# Mutating a nanobody against an archaeal metallo-beta-lactamase domain protein

A loop aspartate stands out at this site on the target, an archaeal metallo-beta-lactamase domain-containing protein. It meets the starting nanobody through its backbone, its charge and close packing.

Target sequence: MKASITILVDNRTKLNNIRTEWGLSIHINTADFNILFDTGPSWKSLYENAQNLGIDLSEIDFIVISHWHRDHSGALSNLINFLESKGKEFKVIVPPTSFSYPWMIEARTPFTFSDNILTTGTLPEIIPEQSLILRSRQGPMVLVGCSHPGLDRILERVCSITGSKNIFAVIGGYHIGLAEARFVKEIFEKFNVSMVGPCHCTSDDAIEFLKKAFGNRFIEIYTGKRLDIELA

Starting nanobody: QVQLQESGGGLVQAGGSLRLSCAASGSILSGGRMTWYRQAPGKQREWVATMKRSGTTYYASSVEGRFTLSRDNAKNTVYLQMNSLKPEDTAVYYCNLLRLLERYWGQGTQVTVSS

A model of the two together, with the target as the first chain:
């Protein structure tokens, strides 16, 4: 089964007529599920970018919120209203919250969509955060929000859940500047990470460092980027 | 409880056509994804085609260009039009509804393509 991954919201783009904002939203399309990982900060960016990229938001089955910062969850209320107006059934998989709604699933432990698509569950930190795992034929692809718990803790959890001894790719916000980028390189070597895709809260100079350090293993991430993988 | 009923299977000569139907109880087709699978004797069940809630369709490479999905929402029914049939298309065809994480299966309908 193929998964198609589209970056709907990020700080950067290489495309004309695409909105950028500080935030992250990643769309995952498979034959079984449409999943939105984070919403970005605003409905305007999410909705208009989806329209311009040919992504039908009314097909979303699941929304995964990595953590409760506005740049990741800011369009959630608008998206819920949109889906409800279309009569769409959906669920929202969230880290700990004091709210309870019929569509909400609080995921303290890993949430499983299928054999190949699951969350890490919430890693406990000052800012609780969960990541999304796509099990590919080449190993797990990990989608991260901002990596507030630390990439080492996230990747340790991924390996524990999947039983994998390698990571195919890590895509998302690494929450680092240049000083931390050297440490991230060491973490990725420890976990045998094949592909590196930093964006969002990863500084421009950290991105440049990682691009040079990883060479052909570097994935350029920007709003409108599309990736295809074969699920395991 | 959701119930799916396949119909339209039978015996056909190679190069012929069949139209399979999958009727669902209630109006639940508009709320989920409808998929056709097939299973030949001694083989694993194989994905054939999927229609999303929006009406967007996807096909396995082995049937693309020969098979066509359509839907009648008033009849709560999905159709699989199978043209240019080959002996390799011989199988039991199952329809499946996926609503979030819930899967519903029909009983299957036999398609036999003779050479």
């Amino acid at each position: 089964m193929k998964a198609s991954i589209t970056i709907l919201v990020d700080n950067r783009t290489k495309l004309n007529n695409i909105r950028t904002e500080w935030g992250l939203s990643i769309h995952i399309n498979t034959a079984d599920f449409n999943i939105l990982f984070d919403t970005g900060p605003s409905w305007k960016s999410l909705y208009e970018n989806a329209q311009n990229l040919g992504i039908d938001l009314s097909e979303i089955d699941f929304i995964v919120i990595s953590h409760w910062h506005r740049d990741h969850s800011g369009a959630l209320s608008n998206l819920i209203n949109f889906l409800e107006s279309k009569g769409k059934e959906f669920k929202v998989i969230v880290p700990p919250t004091s709210f309870s709604y019929p569509w909400m699933i609080e995921a303290r432990t890993p949430f499983t969509f299928s054999d190949n698509i699951l969350t890490t569950g919430t890693l406990p930190e000052i800012i609780p955060e969960q990541s999304l795992i796509l099990r590919s034929r080449q190993g797990p692809m990990v989608l991260v929000g901002c990596s507030h718990p630390g990439l080492d803790r996230i990747l340790e959890r991924v390996c524990s859940i999947t039983g994998s001894k390698n990571i195919f790719a890590v895509i998302g916000g690494y929450h680092i500047g240049l000083a931390e980028a050297r440490f991230v390189k060491e973490i990725f070597e420890k976990f045998n990470v094949s592909m590196v895709g930093p964006c969002h809260c990863t500084s421009d100079d950290a991105i440049e460092f990682l691009k040079k350090a990883f060479g052909n293993r570097f994935i350029e991430i920007y709003t409108g980027k599309r990736l295809d993988i074969e699920l395991a | 409880q959701v119930q799916l009923q396949e119909s339209g299977g039978g015996l056909v000569q190679a190069g012929g056509s069949l139209r399979l139907s999958c009727a669902a109880s209630g109006s639940i087709l508009s709320g989920g994804r409808m998929t056709w699978y097939r299973q030949a004797p001694g083989k694993q069940r194989e994905w054939v085609a999927t229609m999303k809630r929006s009406g967007t369709t996807y096909y396995a490479s082995s049937v693309e260009g020969r098979f066509t999905l359509s839907r009648d929402n008033a009849k709560n029914t999905v159709y699989l039009q199978m043209n240019s049939l080959k002996p390799e298309d011989t199988a039991v065809y199952y329809c499946n509804l996926l609503r979030l994480l819930e899967r519903y299966w029909g009983q299957g309908t036999q398609v036999t393509v003779s050479s």

That aspartate is target D32. Numbering runs sequentially along each chain and follows no antibody scheme. All structures and outcomes here come from computation, with nothing measured experimentally. Every mutation is made in the binder, on the current lead, meaning the best design so far.

## G31I and L101G

Binder G31 in CDR1 only grazes target E89, while L101 in CDR3 rests against target F33, F62, F111 and F113. Together, G31I and L101G make predicted binding weaker. The mutant cannot be placed reliably on the target. Taking a leucine out of an aromatic patch is the likely cause, although neither mutation is tested alone.

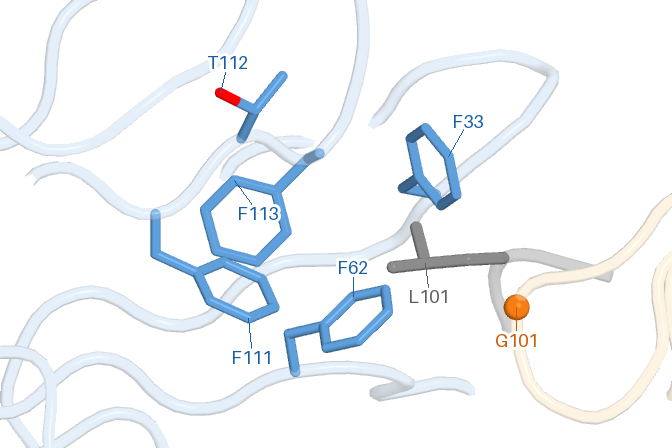
L101G laid onto the earlier pose beside target F33, F62, F111, T112 and F113, with the old side chain gray, the new one orange and target residues blue. These views use one predicted model apiece and draw its polar contacts as dashes; the text counts only contacts that most of the models share.

## G32Y

Binder G32 in CDR1 has no steady contact with the target. G32Y is worth a look, because it improves predicted binding, and it joins the current lead. The tyrosine has no steady contact either, so its contacts do not explain the gain.

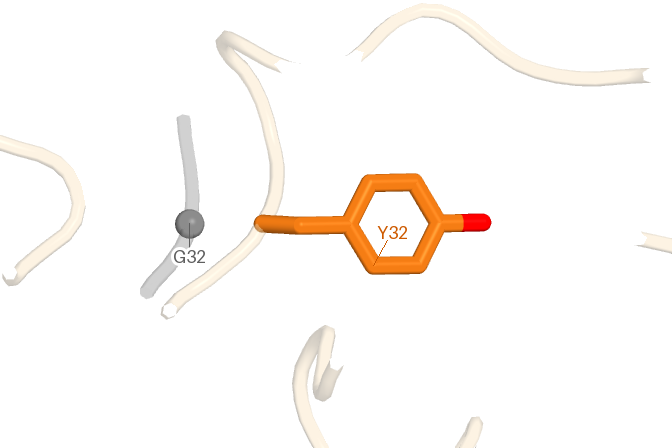
G32Y, with no target residue near enough to draw.

## R33W and K52H

Binder R33 hydrogen-bonds to target N34 and the backbone of A31 and D32, lies against D32 and F33, and forms a salt bridge with D61. Binder K52 in CDR2 hydrogen-bonds to target N29 and N34. With R33W and K52H in place, modelled binding is far weaker than for the current lead.

The nanobody shifts to another surface, with W33 against target I176, E180 and F183 and bonded to the H175 backbone. Losing both basic side chains probably removes its hold on the acidic site.

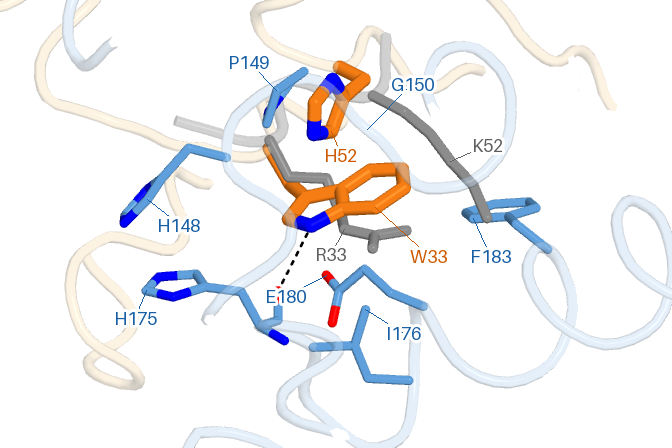
R33W and K52H, with the old binder laid onto the new pose, near target H148, P149, H175, I176, E180 and F183.

## S54T and L100Q

Binder S54 in CDR2 hydrogen-bonds to target E59, and L100 in CDR3 nestles among target D61, F62, E89, F90 and K91. S54T and L100Q are predicted to render the nanobody a far less potent binder. No dependable pose emerges. A polar amide may suit the phenylalanines poorly, but the threonine could also contribute.

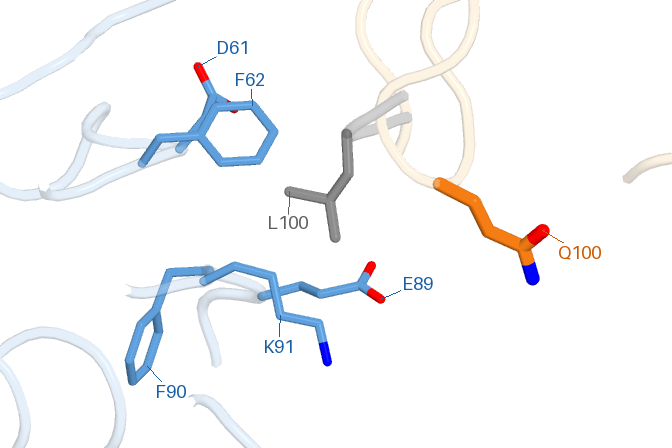
L100Q laid onto the earlier pose, among target D61, F62, E89, F90 and K91.

## L100G

This mutant changes only binder L100, removing the side chain that lies against target F62, F90 and their neighbours. L100G makes computed binding much weaker, and leaves the pose uncertain. The leucine therefore matters in its own right, probably for nonpolar packing that neither glycine nor glutamine can replace.

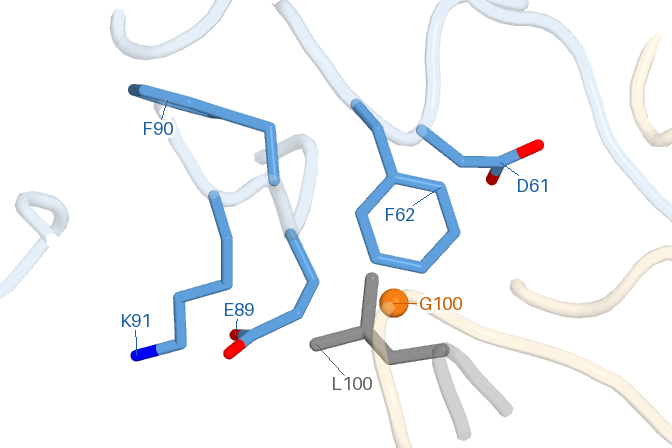
L100G beside target D61, F62, E89, F90 and K91.

## K52Y and R53K

In the current lead, binder K52 bonds to target N29 and N34, and its neighbour R53 pairs with target D61. K52Y with R53K severely impairs predicted binding. The model finds no convincing placement. Since R53K keeps its charge, the uncharged ring at position 52 is the likelier culprit, though it is not isolated.

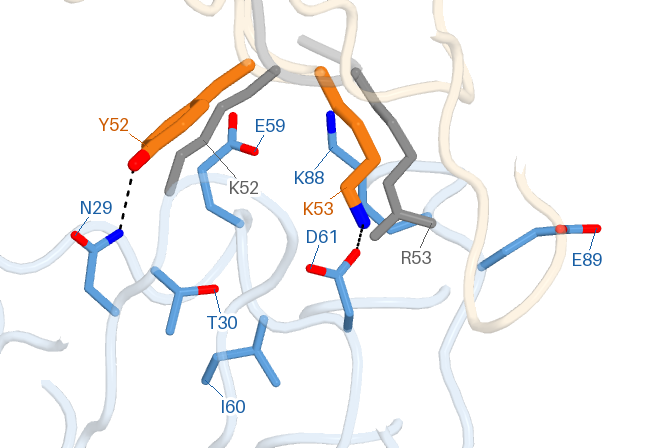
K52Y and R53K near target N29, T30, E59, D61, K88 and E89.

## L98E

Binder L98 in CDR3 leans on target D32 and F33. With L98E in place, binding is expected to be far weaker than for the current lead. There is no trustworthy pose to inspect, but the glutamate would plausibly be repelled by target D32 while giving up nonpolar contact.

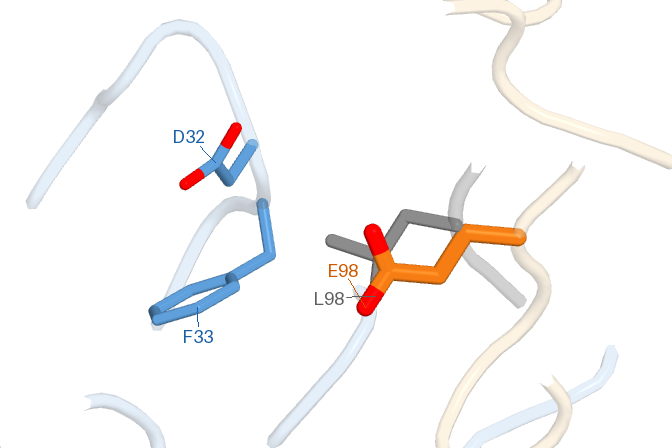
L98E next to target D32 and F33.

## R33T and K52R

Binder R33 holds the target stretch from A31 to N34 and pairs with target D61, while binder K52 reaches target N29 and N34. R33T and K52R render the nanobody far more potent in predicted binding, and this mutant becomes the current lead.

Binder T33 only brushes the target, and R52 takes over much of the old arginine's role. It hydrogen-bonds to target N34 and the T30 backbone, lies against D32 and F33, and forms salt bridges with both E59 and D61. Binder Y58 gains contact with target N29 and A31, while binder S54 loses its bond to target E59 and L101 leaves target F113. Arginine's broad charged group seems better placed at position 52, and threonine may make room for it, but the credit belongs to the pair.

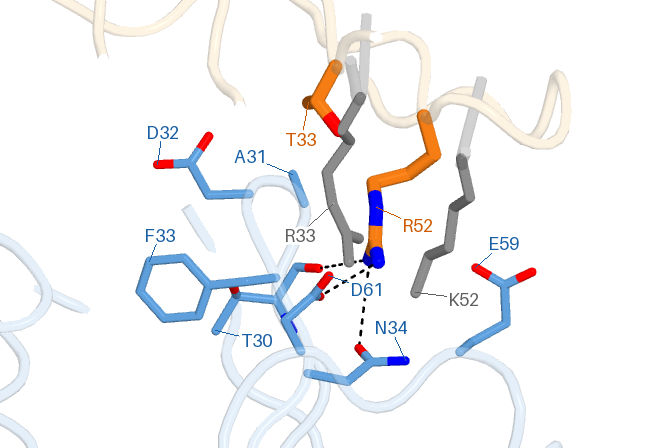
R33T and K52R with target T30, A31, D32, F33, N34, E59 and D61.

## T33H and R52T

Binder T33 skims target A31 and D32, while R52 ties together target T30, N34, E59 and D61. T33H and R52T make modelled binding far weaker. The mutant has no well-defined pose. Threonine is presumably too short, and lacks the charge, to replace the arginine, and histidine's share is unknown.

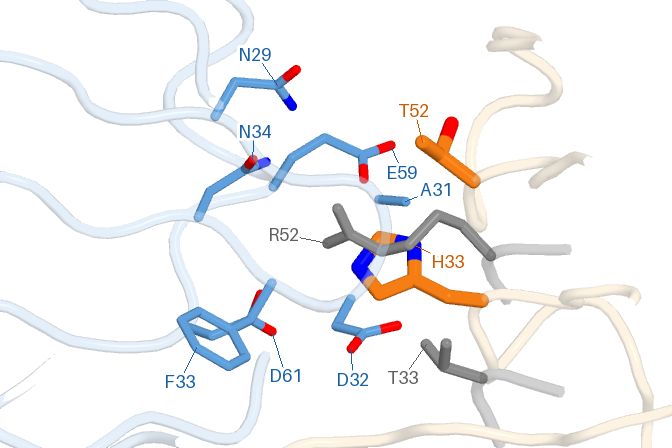
T33H and R52T near target N29, A31, D32, F33, N34, E59 and D61.

## T50D and S54D

In CDR2, binder T50 sits against target A31, and S54 now lightly touches target E59. T50D with S54D is worth a look, because it greatly impairs predicted binding. No reliable complex results. Added carboxylates are probably unwelcome on a target surface that already carries D32, E59 and D61.

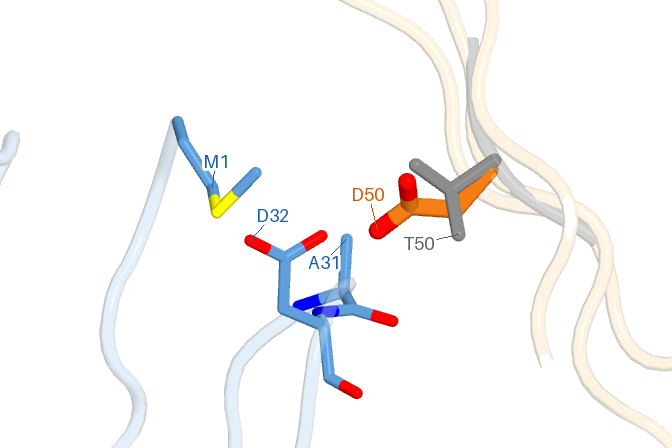
T50D laid onto the earlier pose, beside target M1, A31 and D32.

## G31R and R53S

Neither binder G31 nor R53 has a steady target contact at this stage. With G31R and R53S in place, predicted binding is stronger than for the current lead, and both are carried forward.

Binder R31 finds no lasting partner, and S53 just grazes target E59. Elsewhere, binder S54 regains its hydrogen bond to target E59 and L101 returns to target F113, although binder R52 now lies near the like charge of target K88. A small resettling of the interface may explain the gain, which cannot be assigned to either mutation.

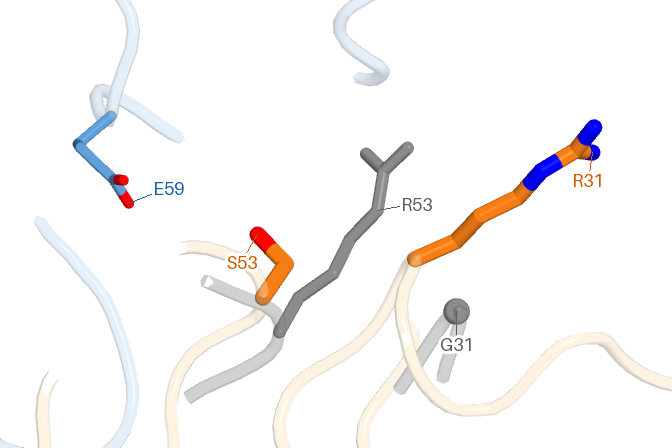
G31R and R53S with target E59.

## R52F

Binder R52 bonds to target N34 and the backbone of T30 and E59, rests on D32 and F33, and pairs with E59 and D61. R52F renders the binder far less potent in the prediction, with no credible pose. This single mutation shows how much the current lead depends on the arginine, probably because a phenyl ring offers bulk without charge or hydrogen bond donors.

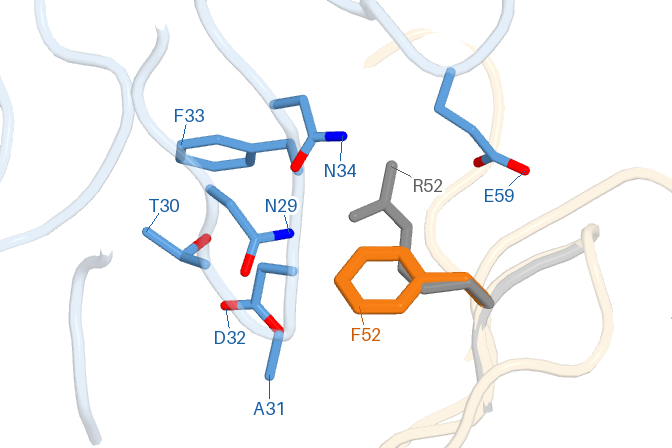
R52F laid onto the earlier pose, near target N29, T30, A31, D32, F33, N34 and E59.

## Y32L and R52K

Binder Y32 makes only glancing contact with target E89, while R52 bridges target E59 and D61. Y32L and R52K make computed binding much weaker.

Binder L32 has no steady contact. K52 hydrogen-bonds to target N29, N34 and the T30 backbone and touches A31, but the salt bridges are gone. Positive charge alone thus appears insufficient, especially with no arginine left at binder position 33. Losing the beneficial tyrosine may also count.

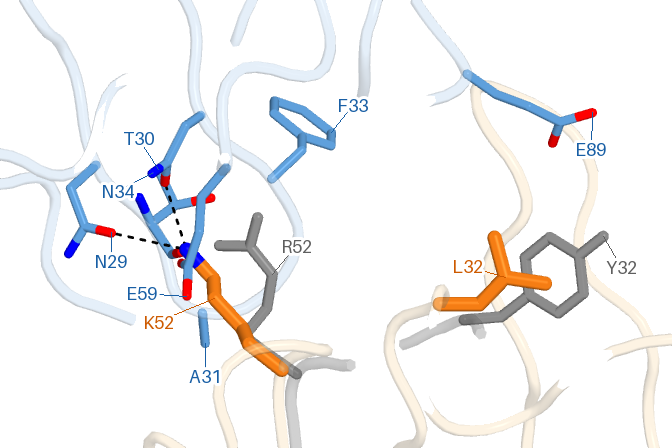
Y32L and R52K with target N29, T30, A31, F33, N34, E59 and E89.

## S54R and R103H

Binder S54 hydrogen-bonds to target E59, and R103 in CDR3 forms a salt bridge with target D32. S54R with R103H sharply impairs predicted binding.

Binder R54 gains a salt bridge to target E59 and a hydrogen bond to S58. However, binder H103 loses hold of target D32, and framework W47 comes away from target A31. These losses may outweigh the new contacts, though R54 could itself be disruptive.

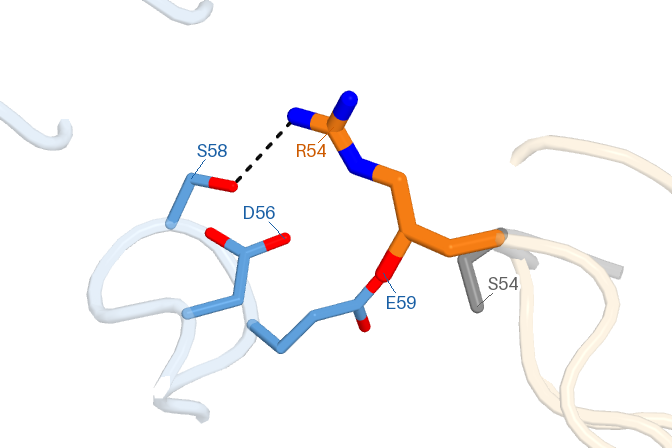
S54R beside target D56, S58 and E59.

## T50I and S53I

Binder T50 rests on target A31, and S53 scarcely reaches target E59. With T50I and S53I in place, modelled binding is far weaker than for the current lead.

Binder I50 still meets target A31, I53 lies against target E59 and K88, and binder Y32 and S54 gain contacts. Meanwhile, binder W47 parts from target A31, and L100 from target E89. The bulkier side chains may displace the nanobody, but this mix does not clearly explain so large a drop.

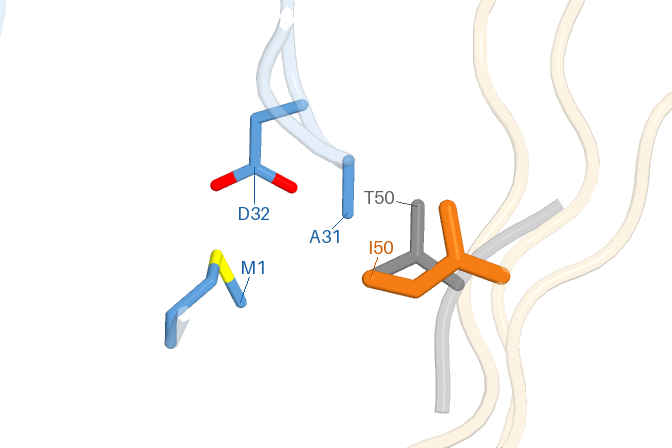
T50I beside target M1, A31 and D32.

## The final design and what the target wants

The best design carries G31R, G32Y, R33T, K52R and R53S. It has a confidently modelled interface and is predicted to bind far better than the starting nanobody.

Final sequence: QVQLQESGGGLVQAGGSLRLSCAASGSILSRYTMTWYRQAPGKQREWVATMRSSGTTYYASSVEGRFTLSRDNAKNTVYLQMNSLKPEDTAVYYCNLLRLLERYWGQGTQVTVSS

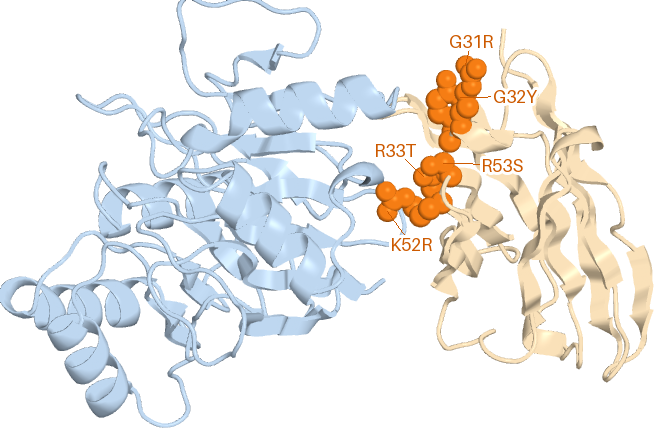
The whole final complex, with the target pale blue, the binder pale orange and side chains that differ from the start as orange spheres.

The predictions favor an arginine at binder position 52, paired with threonine at 33, to reach target E59, D61, N34 and the nearby backbone. They also favor nonpolar side chains in CDR3: L98 against target D32, L100 against target F62 and F90, and probably L101 among target F62, F111 and F113.

Around this core, binder R99 and R103 pair with target E89 and D32, binder S54 bonds to target E59, and binder W47, T50 and Y58 surround target A31. Tyrosine at binder position 32 helps without a clear contact, while R31 and S53 are supported only as a pair.

The predictions argue against acidic residues facing this acidic site, against shrinking L100 or making it polar, and against replacing R52. Larger side chains at binder positions 50 and 54 also call for caution, although that evidence comes entirely from paired mutations.